The target is a tetratricopeptide repeat-containing protein from Alicyclobacillus. Its binding site spans several helices and neighbouring loops, mixing aliphatic and aromatic surfaces with polar and charged side chains.

Target sequence: MPANITNQTTSANVAGKAPSVSSNGHGGLIVGGEAYGGQDNLAKYEKAADAHPSDAHAQIQAGISAYVNGDMQKAIRYYKKAISDDPKNVIPYNNLGNVYYRGLKQPKEALQYYQKATQVDPSYGFGWLNLGLCELDLGDKSAAKAAFQQGLSKVSKSDPLYKSFQDNLKKLS

Starting minibinder, 69 residues: MKFTLEERLEQLKEFAELVVKYKDKLSPEEKVPYGILIKHQVEQIVKDFGEESKEKALEAIEEALKELE

Backbone model:
């Protein structure tokens, strides 16, 4: 259930200073997403996706808009369609994992999608991170350690994820 | 395995830091879902640990932003 605290209401808490990224008041980062929110925007992206059923990009955008608007079932349908259109694109697999894990609070169901993301693109470091975090939440420390070790091996030392994998592995040792 | 509030706040801060560090390298199809994922993590913390935890979760995000500026 999305928290709909918008504009300056959260500035009354600890972050009295106006941080440029968290100004939406939802406890999230504003890295985009306003263009996807609201029923008018969802309708726009759905119309484009429906008019172009073979365009994986259009399907992903509709899935994102559905997700932003809290419609997890629509997000799932569009992301699965995107996979059908382009099964080698890692993004909808990872996004499906996010919907199940965080949107629907179903970490066990999310595993299969994060696992597919790592298979489709083993160099996609967020895939390994998300898989490992999901496995930790489920209590499988051995699987999580393996996922973080794989992630560590697939990213360069200059990648911010490299330190993230190292830190997570230290916590598990 | 169940995480403590402190562990959940640290995970939130670390993930937020990653998203900020990557924001200019991620496509819109990647970064928008990650921003929403952070919001969902805050919501999960509040559901698991009560309304008082919301302020701490927002602090963790603010700390992530300050360390990168």
């Amino acid at each position: 259930m999305p928290a709909n605290i918008t504009n300056q209401t959260t500035s009354a808490n600890v972050a009295g200073k106006a941080p440029s990224v968290s100004s939406n008041g939802h406890g999230g980062l504003i890295v985009g997403g306003e263009a996807y929110g609201g029923q008018d925007n969802l309708a726009k992206y759905e119309k484009a996706a429906d008019a172009h059923p073979s365009d994986a990009h259009a399907q992903i955008q509709a899935g994102i808009s559905a997700y932003v608007n809290g419609d997890m079932q629509k997000a799932i349908r569009y992301y699965k369609k995107a996979i059908s259109d382009d099964p080698k694109n890692v993004i909808p697999y990872n996004n499906l994992g996010n919907v199940y894990y965080r949107g629907l609070k179903q970490p066990k169901e999310a595993l299969q999608y994060y696992q597919k993301a790592t298979q489709v693109d083993p160099s996609y470091g967020f895939g390994w991170l998300n898989l490992g975090l999901c496995e930790l939440d489920l209590g499988d420390k051995s699987a999580a350690k393996a996922a973080f070790q794989q992630g560590l091996s697939k990213v360069s030392k200059s990648d911010p994820l490299y330190k993230s994998f190292q830190d997570n592995l230290k916590k598990l040792s | 395995m169940k995480f403590t509030l402190e562990e959940r706040l640290e995970q939130l801060k670390e993930f937020a830091e990653l998203v900020v560090k990557y924001k200019d390298k991620l496509s819109p199809e990647e970064k928008v879902p990650y921003g929403i994922l952070i919001k969902h993590q805050v919501e999960q913390i509040v559901k698991d640990f009560g309304e008082e935890s919301k302020e701490k979760a927002l602090e963790a995000i603010e700390e992530a932003l300050k360390e990168l500026e």

Every structure and outcome here is computed, and none is measured.

Initially, binder helix 1 lies against target F126, L129, P160 and L161. Helix 2 runs from target H57 past I64 and Y67 to R102 and K105, while helix 3 meets the target's N-terminal region. Each step mutates the baseline, meaning the best binder so far.

In step 1, with I36->M/K47->E, predicted affinity increases greatly. On binder helix 2, M36 rests against target Y67 and V68, as isoleucine did. Binder K47 sat near the like-charged target K105, whereas E47 forms a salt bridge with it. Turning repulsion into attraction is a plausible cause, although the methionine may also contribute. Both mutations enter the baseline.

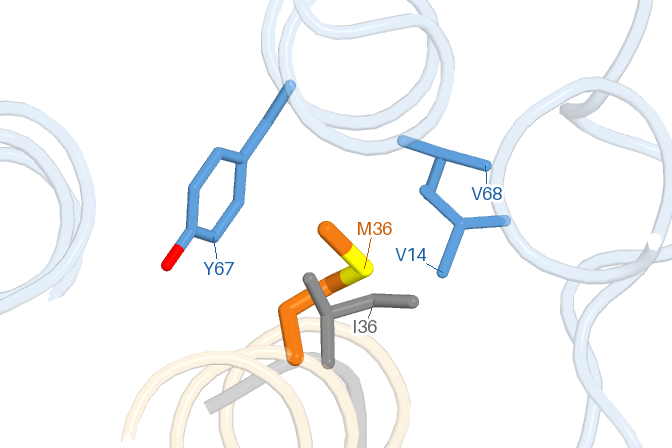
I36->M beside target Y67 and V68, with the old side chain gray, the new one orange and target residues blue. Here and below, any dashes link polar atoms that lie close in one sampled model; some don't hold up in repeat predictions, and the text doesn't count them.

Carrying E29->K/Q44->H in step 2, the binder is predicted to attach less firmly. On helix 2, K29 keeps the hydrogen bond to target H57 but loses a backbone-mediated one to target N95. Binder H44 still bonds to the backbone of target R102 but lacks glutamine's other hydrogen bond to that residue. These losses may outweigh a new salt bridge between binder D48 and target K105. The baseline stands.

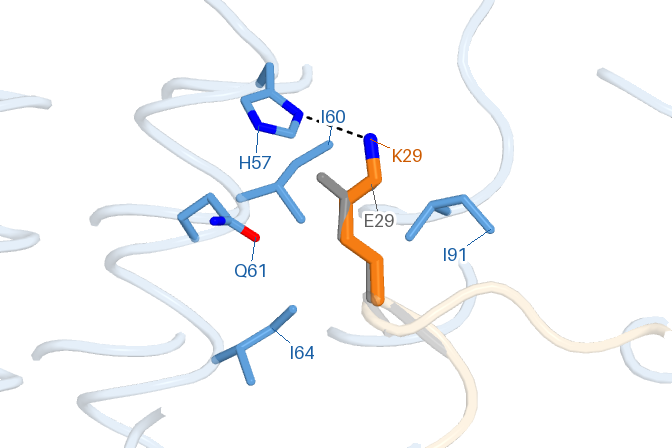
E29->K with target H57, I60, Q61 and I64.

The predicted effect of F15->V/Y34->A, step 3, is a much weaker interaction. Binder F15, on helix 1, lay against target L129, while Y34, on helix 2, touched target F126 and hydrogen-bonded to N94 and Y124. Neither smaller replacement maintains a contact, and the binder shifts. Removing both rings probably leaves the interface underfilled, though their separate costs are unknown. The pair is discarded.

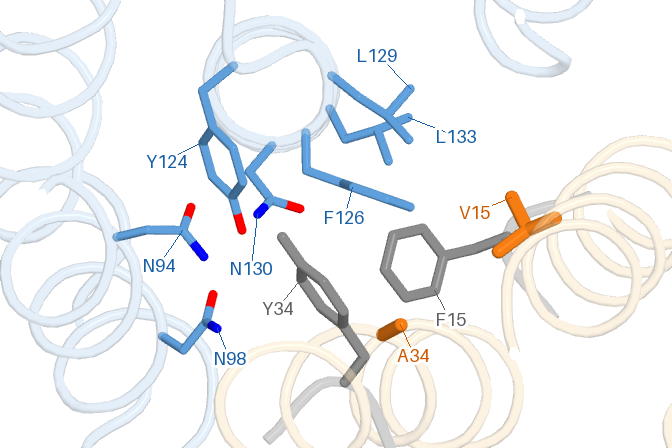
F15->V/Y34->A with target N94, Y124, F126 and L129.

In step 4, the Y22->N/Y34->F mutations leave computed affinity about the same and are not kept. On binder helix 1, N22 still touches target F126 but gives up tyrosine's contacts with D159, P160 and L161. Binder F34 also stays against target F126, without the hydroxyl that bonded to N94 and Y124. Those hydrogen bonds thus appear dispensable here.

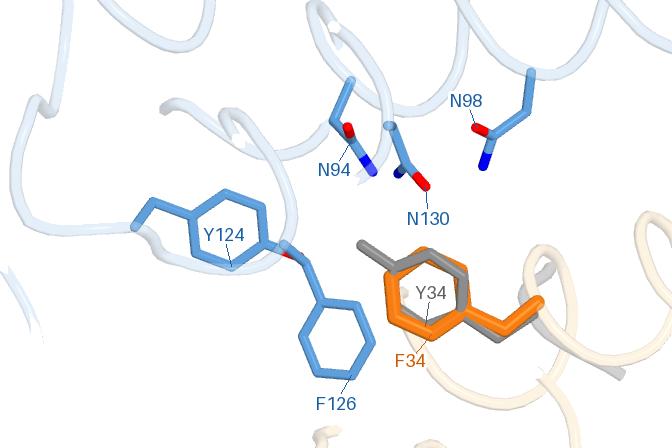
Y34->F with target N94, Y124 and F126.

Step 5 assesses Y34->E/G35->P, which is modelled to bind less strongly than the baseline and is dropped. Binder E34 retains target F126 and N94 and trades Y124 for a hydrogen bond to N130. Binder P35 meets target V31, where glycine only grazed the loop. The binder moves, and its M1 loses target L136, D137 and K141. Proline may strain helix 2, or the carboxylate may be costly to bury.

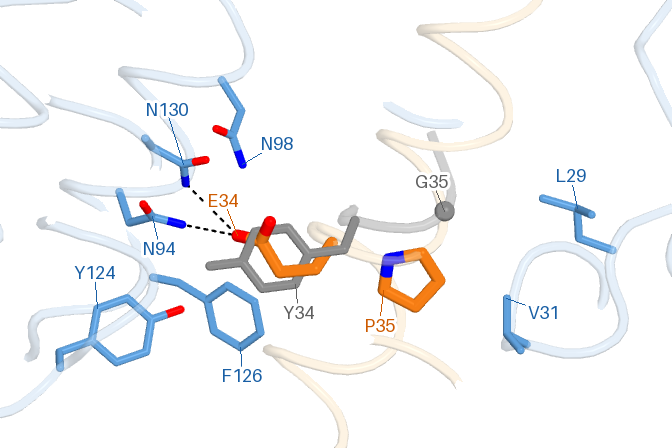
Y34->E/G35->P with target V31, N94, F126 and N130.

For P33->V/H40->Q, step 6, binding is expected to be stronger than the baseline's. Binder V33 keeps proline's contacts with target I64 and N95, though not Y67. Binder Q40 preserves histidine's hydrogen bond to target Y67 and its contact with R102, but not G103. As the binder resettles, its E29 gains a hydrogen bond to target Y36. Relieving helix 2 of a proline may help, but the contacts give no clear explanation. Both mutations are carried forward.

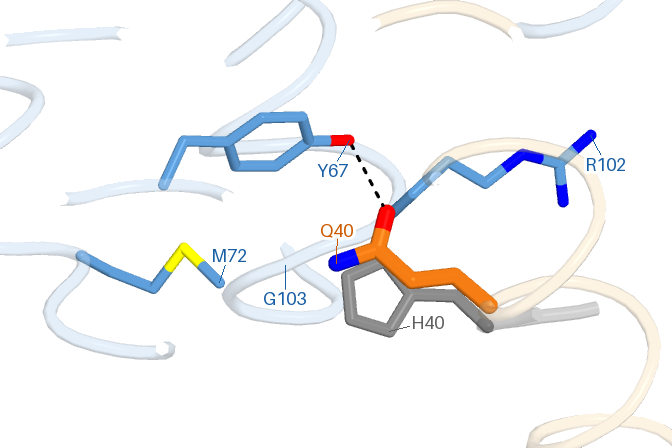
H40->Q with target Y67, R102 and G103.

With Q44->D/L65->I in step 7, predicted affinity stays roughly level. On binder helix 2, D44 replaces a hydrogen bond to target R102 with salt bridges to R102 and K105. On helix 3, I65 reaches target L29, whereas leucine only brushed K17. The cost of stripping water from the charges may offset their pairing. The baseline is unchanged.

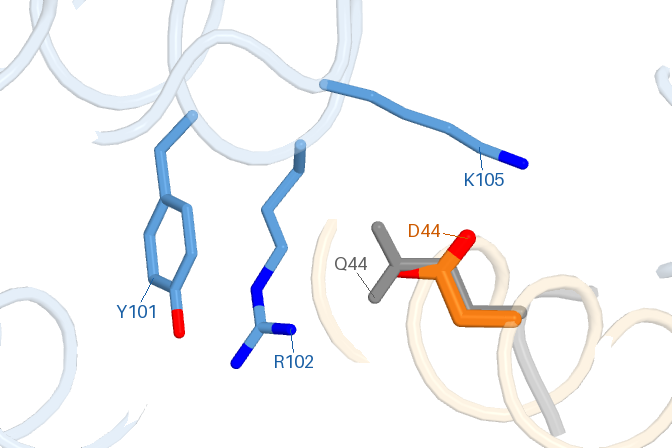
Q44->D with target Y101, R102 and K105.

Carrying K21->A/L65->I in step 8, the binder is expected to attach about as firmly as before. Alanine on helix 1 touches target P160 as lysine did, suggesting that the long charged side chain adds little. Binder I65 merely skims target S23 this time. Neither mutation is retained.

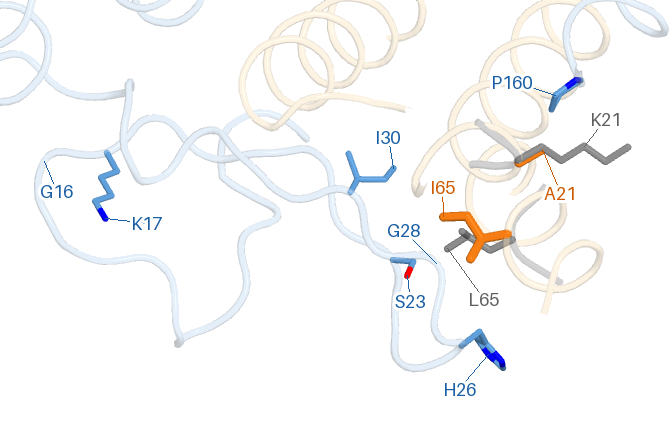
K21->A/L65->I with target K17, S23 and P160.

The computed effect of Q41->M/E69->Q, step 9, is to leave the interaction essentially alone. Methionine on helix 2 lies against target R102 just as glutamine did, so this contact apparently needs no amide. The binder's last residue makes no lasting contact in either form. The baseline remains.

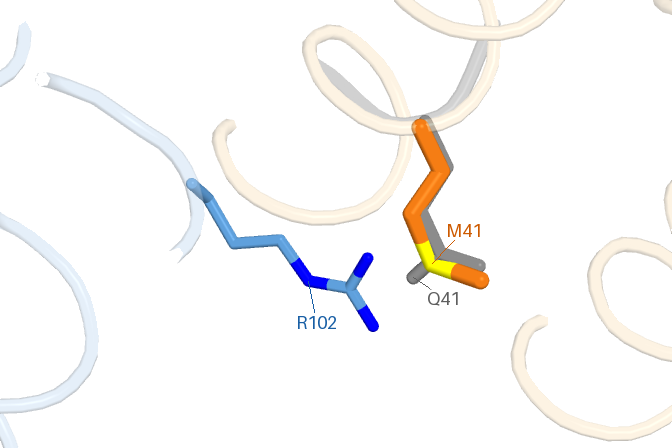
Q41->M with target R102.

In step 10, the K23->H/E47->D mutations make little difference to predicted affinity and are set aside. Binder position 23, on helix 1, goes from no stable contact to a glancing one with target A3. Binder D47 preserves the salt bridge to target K105, suggesting that charge matters more there than length.

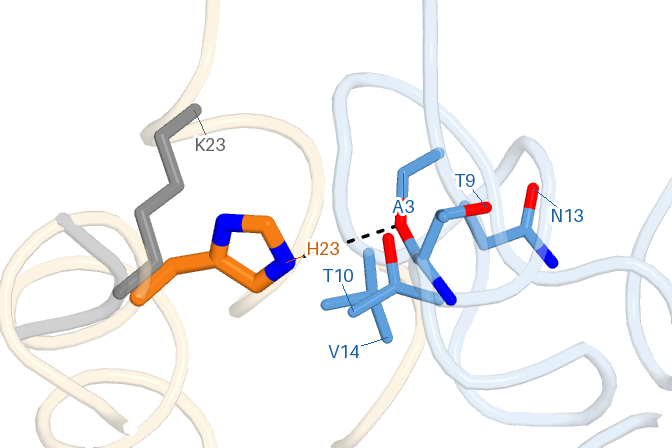
K23->H with target A3, T9, T10 and N13.

Step 11 assesses M1->Y/Q40->N, which is modelled to bind about as strongly as the baseline. At the binder's N-terminus, Y1 loses target K141 but keeps the backbone-to-backbone hydrogen bond with D137. The shorter amide of binder N40 still bonds to target Y67, though it no longer nestles against it. Binder R8 approaches both target D137 and R102, with charge effects that may cancel. The pair is not adopted.

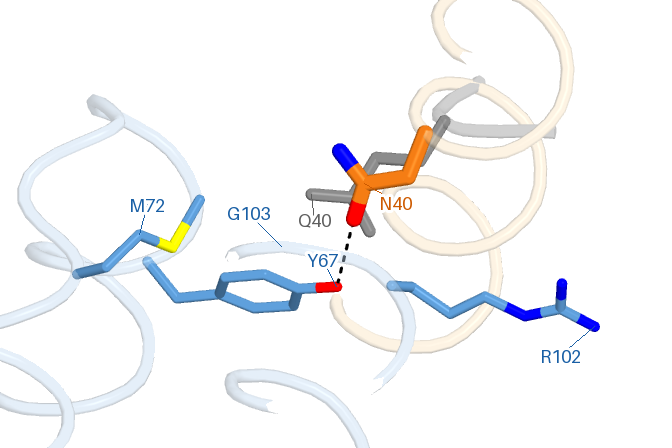
Q40->N with target Y67, M72 and R102.

For Y34->R/K54->Y, step 12, binding is expected to be on par with the baseline's. Binder R34 stays against target F126 but loses the hydrogen bonds to N94 and Y124. On helix 3, where lysine had no persistent partner, Y54 contacts target V14 and K17 and bonds to the A18 backbone. Binder E14 exchanges its salt bridge to target K171 for a hydrogen bond to S164. Gains and losses may balance, and the baseline holds.

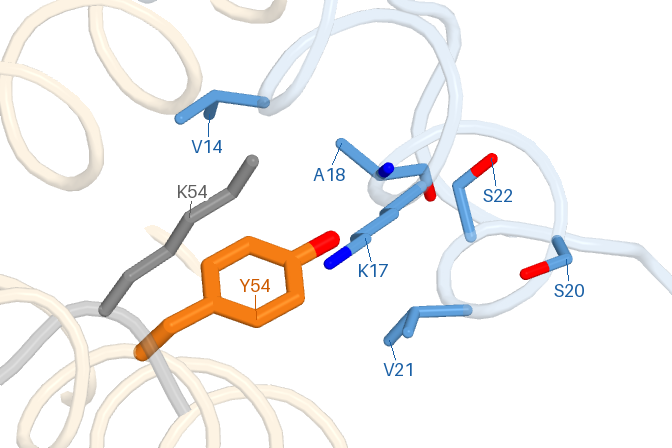
K54->Y with target V14, K17 and A18.

With M1->Y/V42->I in step 13, predicted affinity hardly moves. Binder Y1 again keeps the main-chain bond to target D137 and lets go of K141. On helix 2, I42 loses valine's contact with target L29 and only grazes V14. Neither lost contact seems critical, and neither mutation is kept.

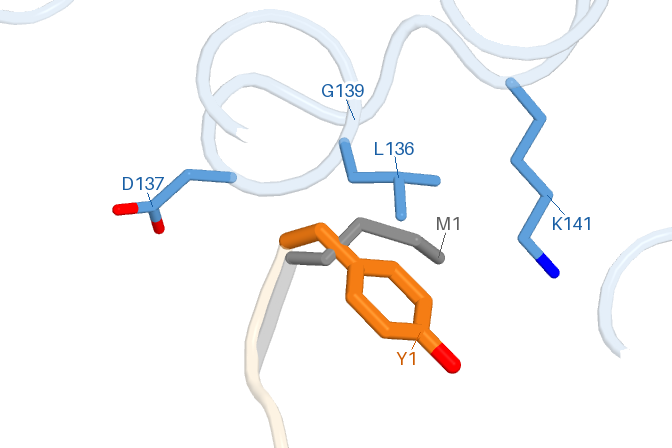
M1->Y with target L136, D137 and K141.

Carrying V33->S/Q41->R in step 14, the binder is predicted to attach far less firmly. On helix 2, the small polar S33 scarcely reaches target I64 and N95, against which valine sat. Binder R41 still touches target R102 but now places a positive charge beside it. Lost nonpolar packing and repulsion are both plausible causes, and this step cannot separate them. The pair is rejected.

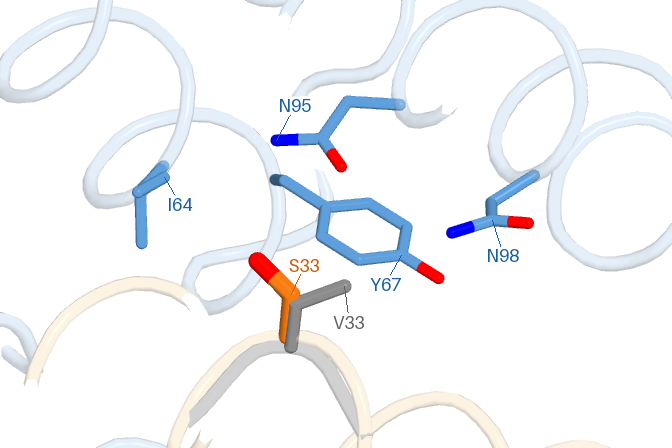
V33->S with target I64, Y67 and N95.

The predicted effect of Y34->Q/D48->E, step 15, is a stronger interaction. Binder Q34 keeps the contact with target F126 without tyrosine's hydrogen bonds to N94 and Y124. Position 48, further along helix 2, has no consistent partner before or after. The binder shifts so that its R8 forms a salt bridge with target D137, its F15 reaches target L133 and its E29 rests on target Y36. The gain may come from this repositioning, since the local contacts do not explain it. Both mutations join the baseline.

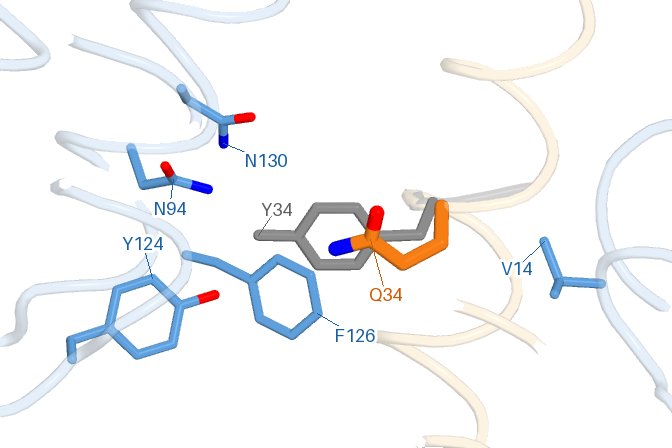
Y34->Q with target N94, Y124 and F126.

In step 16, the R8->G/F15->P mutations severely compromise predicted affinity. In the baseline, binder R8 pairs with target D137, and binder F15 covers target L129 and L133. The variant cannot be placed reliably on the target, so its contacts are unknown. Glycine and proline remove those side chains and probably destabilize helix 1 as well. Both are discarded.

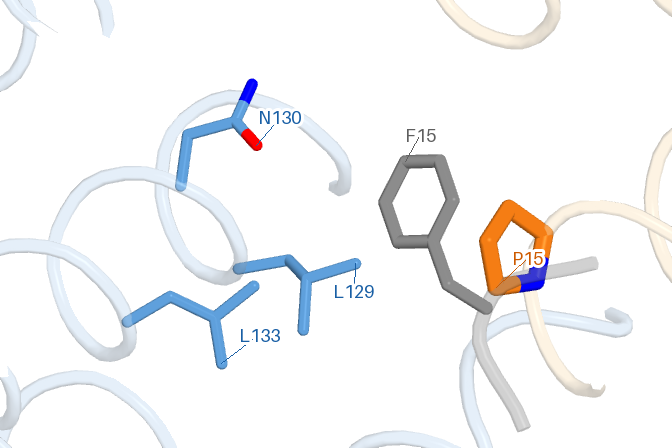
F15->P with target L129, N130 and L133.

The best design is that of step 15, carrying P33->V/Y34->Q/I36->M/H40->Q/K47->E/D48->E. It is predicted to bind far more strongly than the starting binder, and its interface is modelled with confidence.

Final sequence: MKFTLEERLEQLKEFAELVVKYKDKLSPEEKVVQGMLIKQQVEQIVEEFGEESKEKALEAIEEALKELE

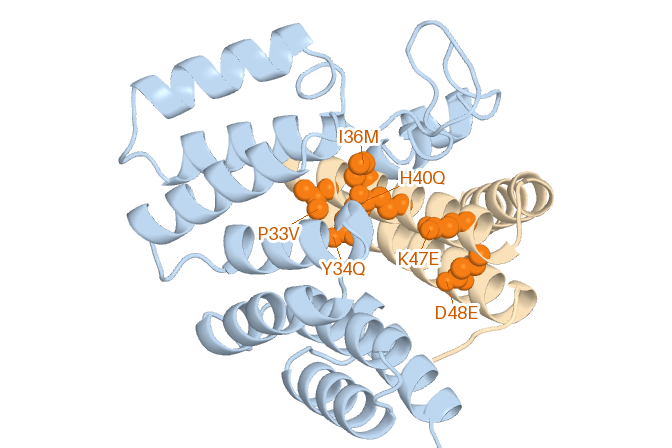
The final complex, with the target pale blue, the binder pale orange and side chains that differ from the start as orange spheres.

Overall, the predictions favor a binder that engages this target mainly through helices 1 and 2. On helix 1, they favor a large nonpolar side chain such as F15 against target L129 and L133, with binder L18 beside target F126, P160 and L161. Complementary charges flank this patch: binder R8 meets target D137, and binder E10 and E14 meet target K171.

On helix 2, the predictions favor nonpolar V32, V33 and M36 over target I64, Y67 and V68. Among polar groups, they favor binder E29 near target Y36, H57 and Q61, an amide at binder position 40 for target Y67, and an acid at binder position 47 for target K105. Binder position 34 accepts several side chains that reach target F126, with glutamine in the best design, and needs no hydroxyl. Extra contacts between helix 3 and the target's N-terminal region bring no evident gain.

The predictions disfavor designs with small side chains at binder positions 15 and 34, serine at 33, proline at 15 or 35, lysine at 29, or positive charge facing target R102 and K105 from positions 41 and 47. Because the mutations come in pairs, each single-position preference remains an inference.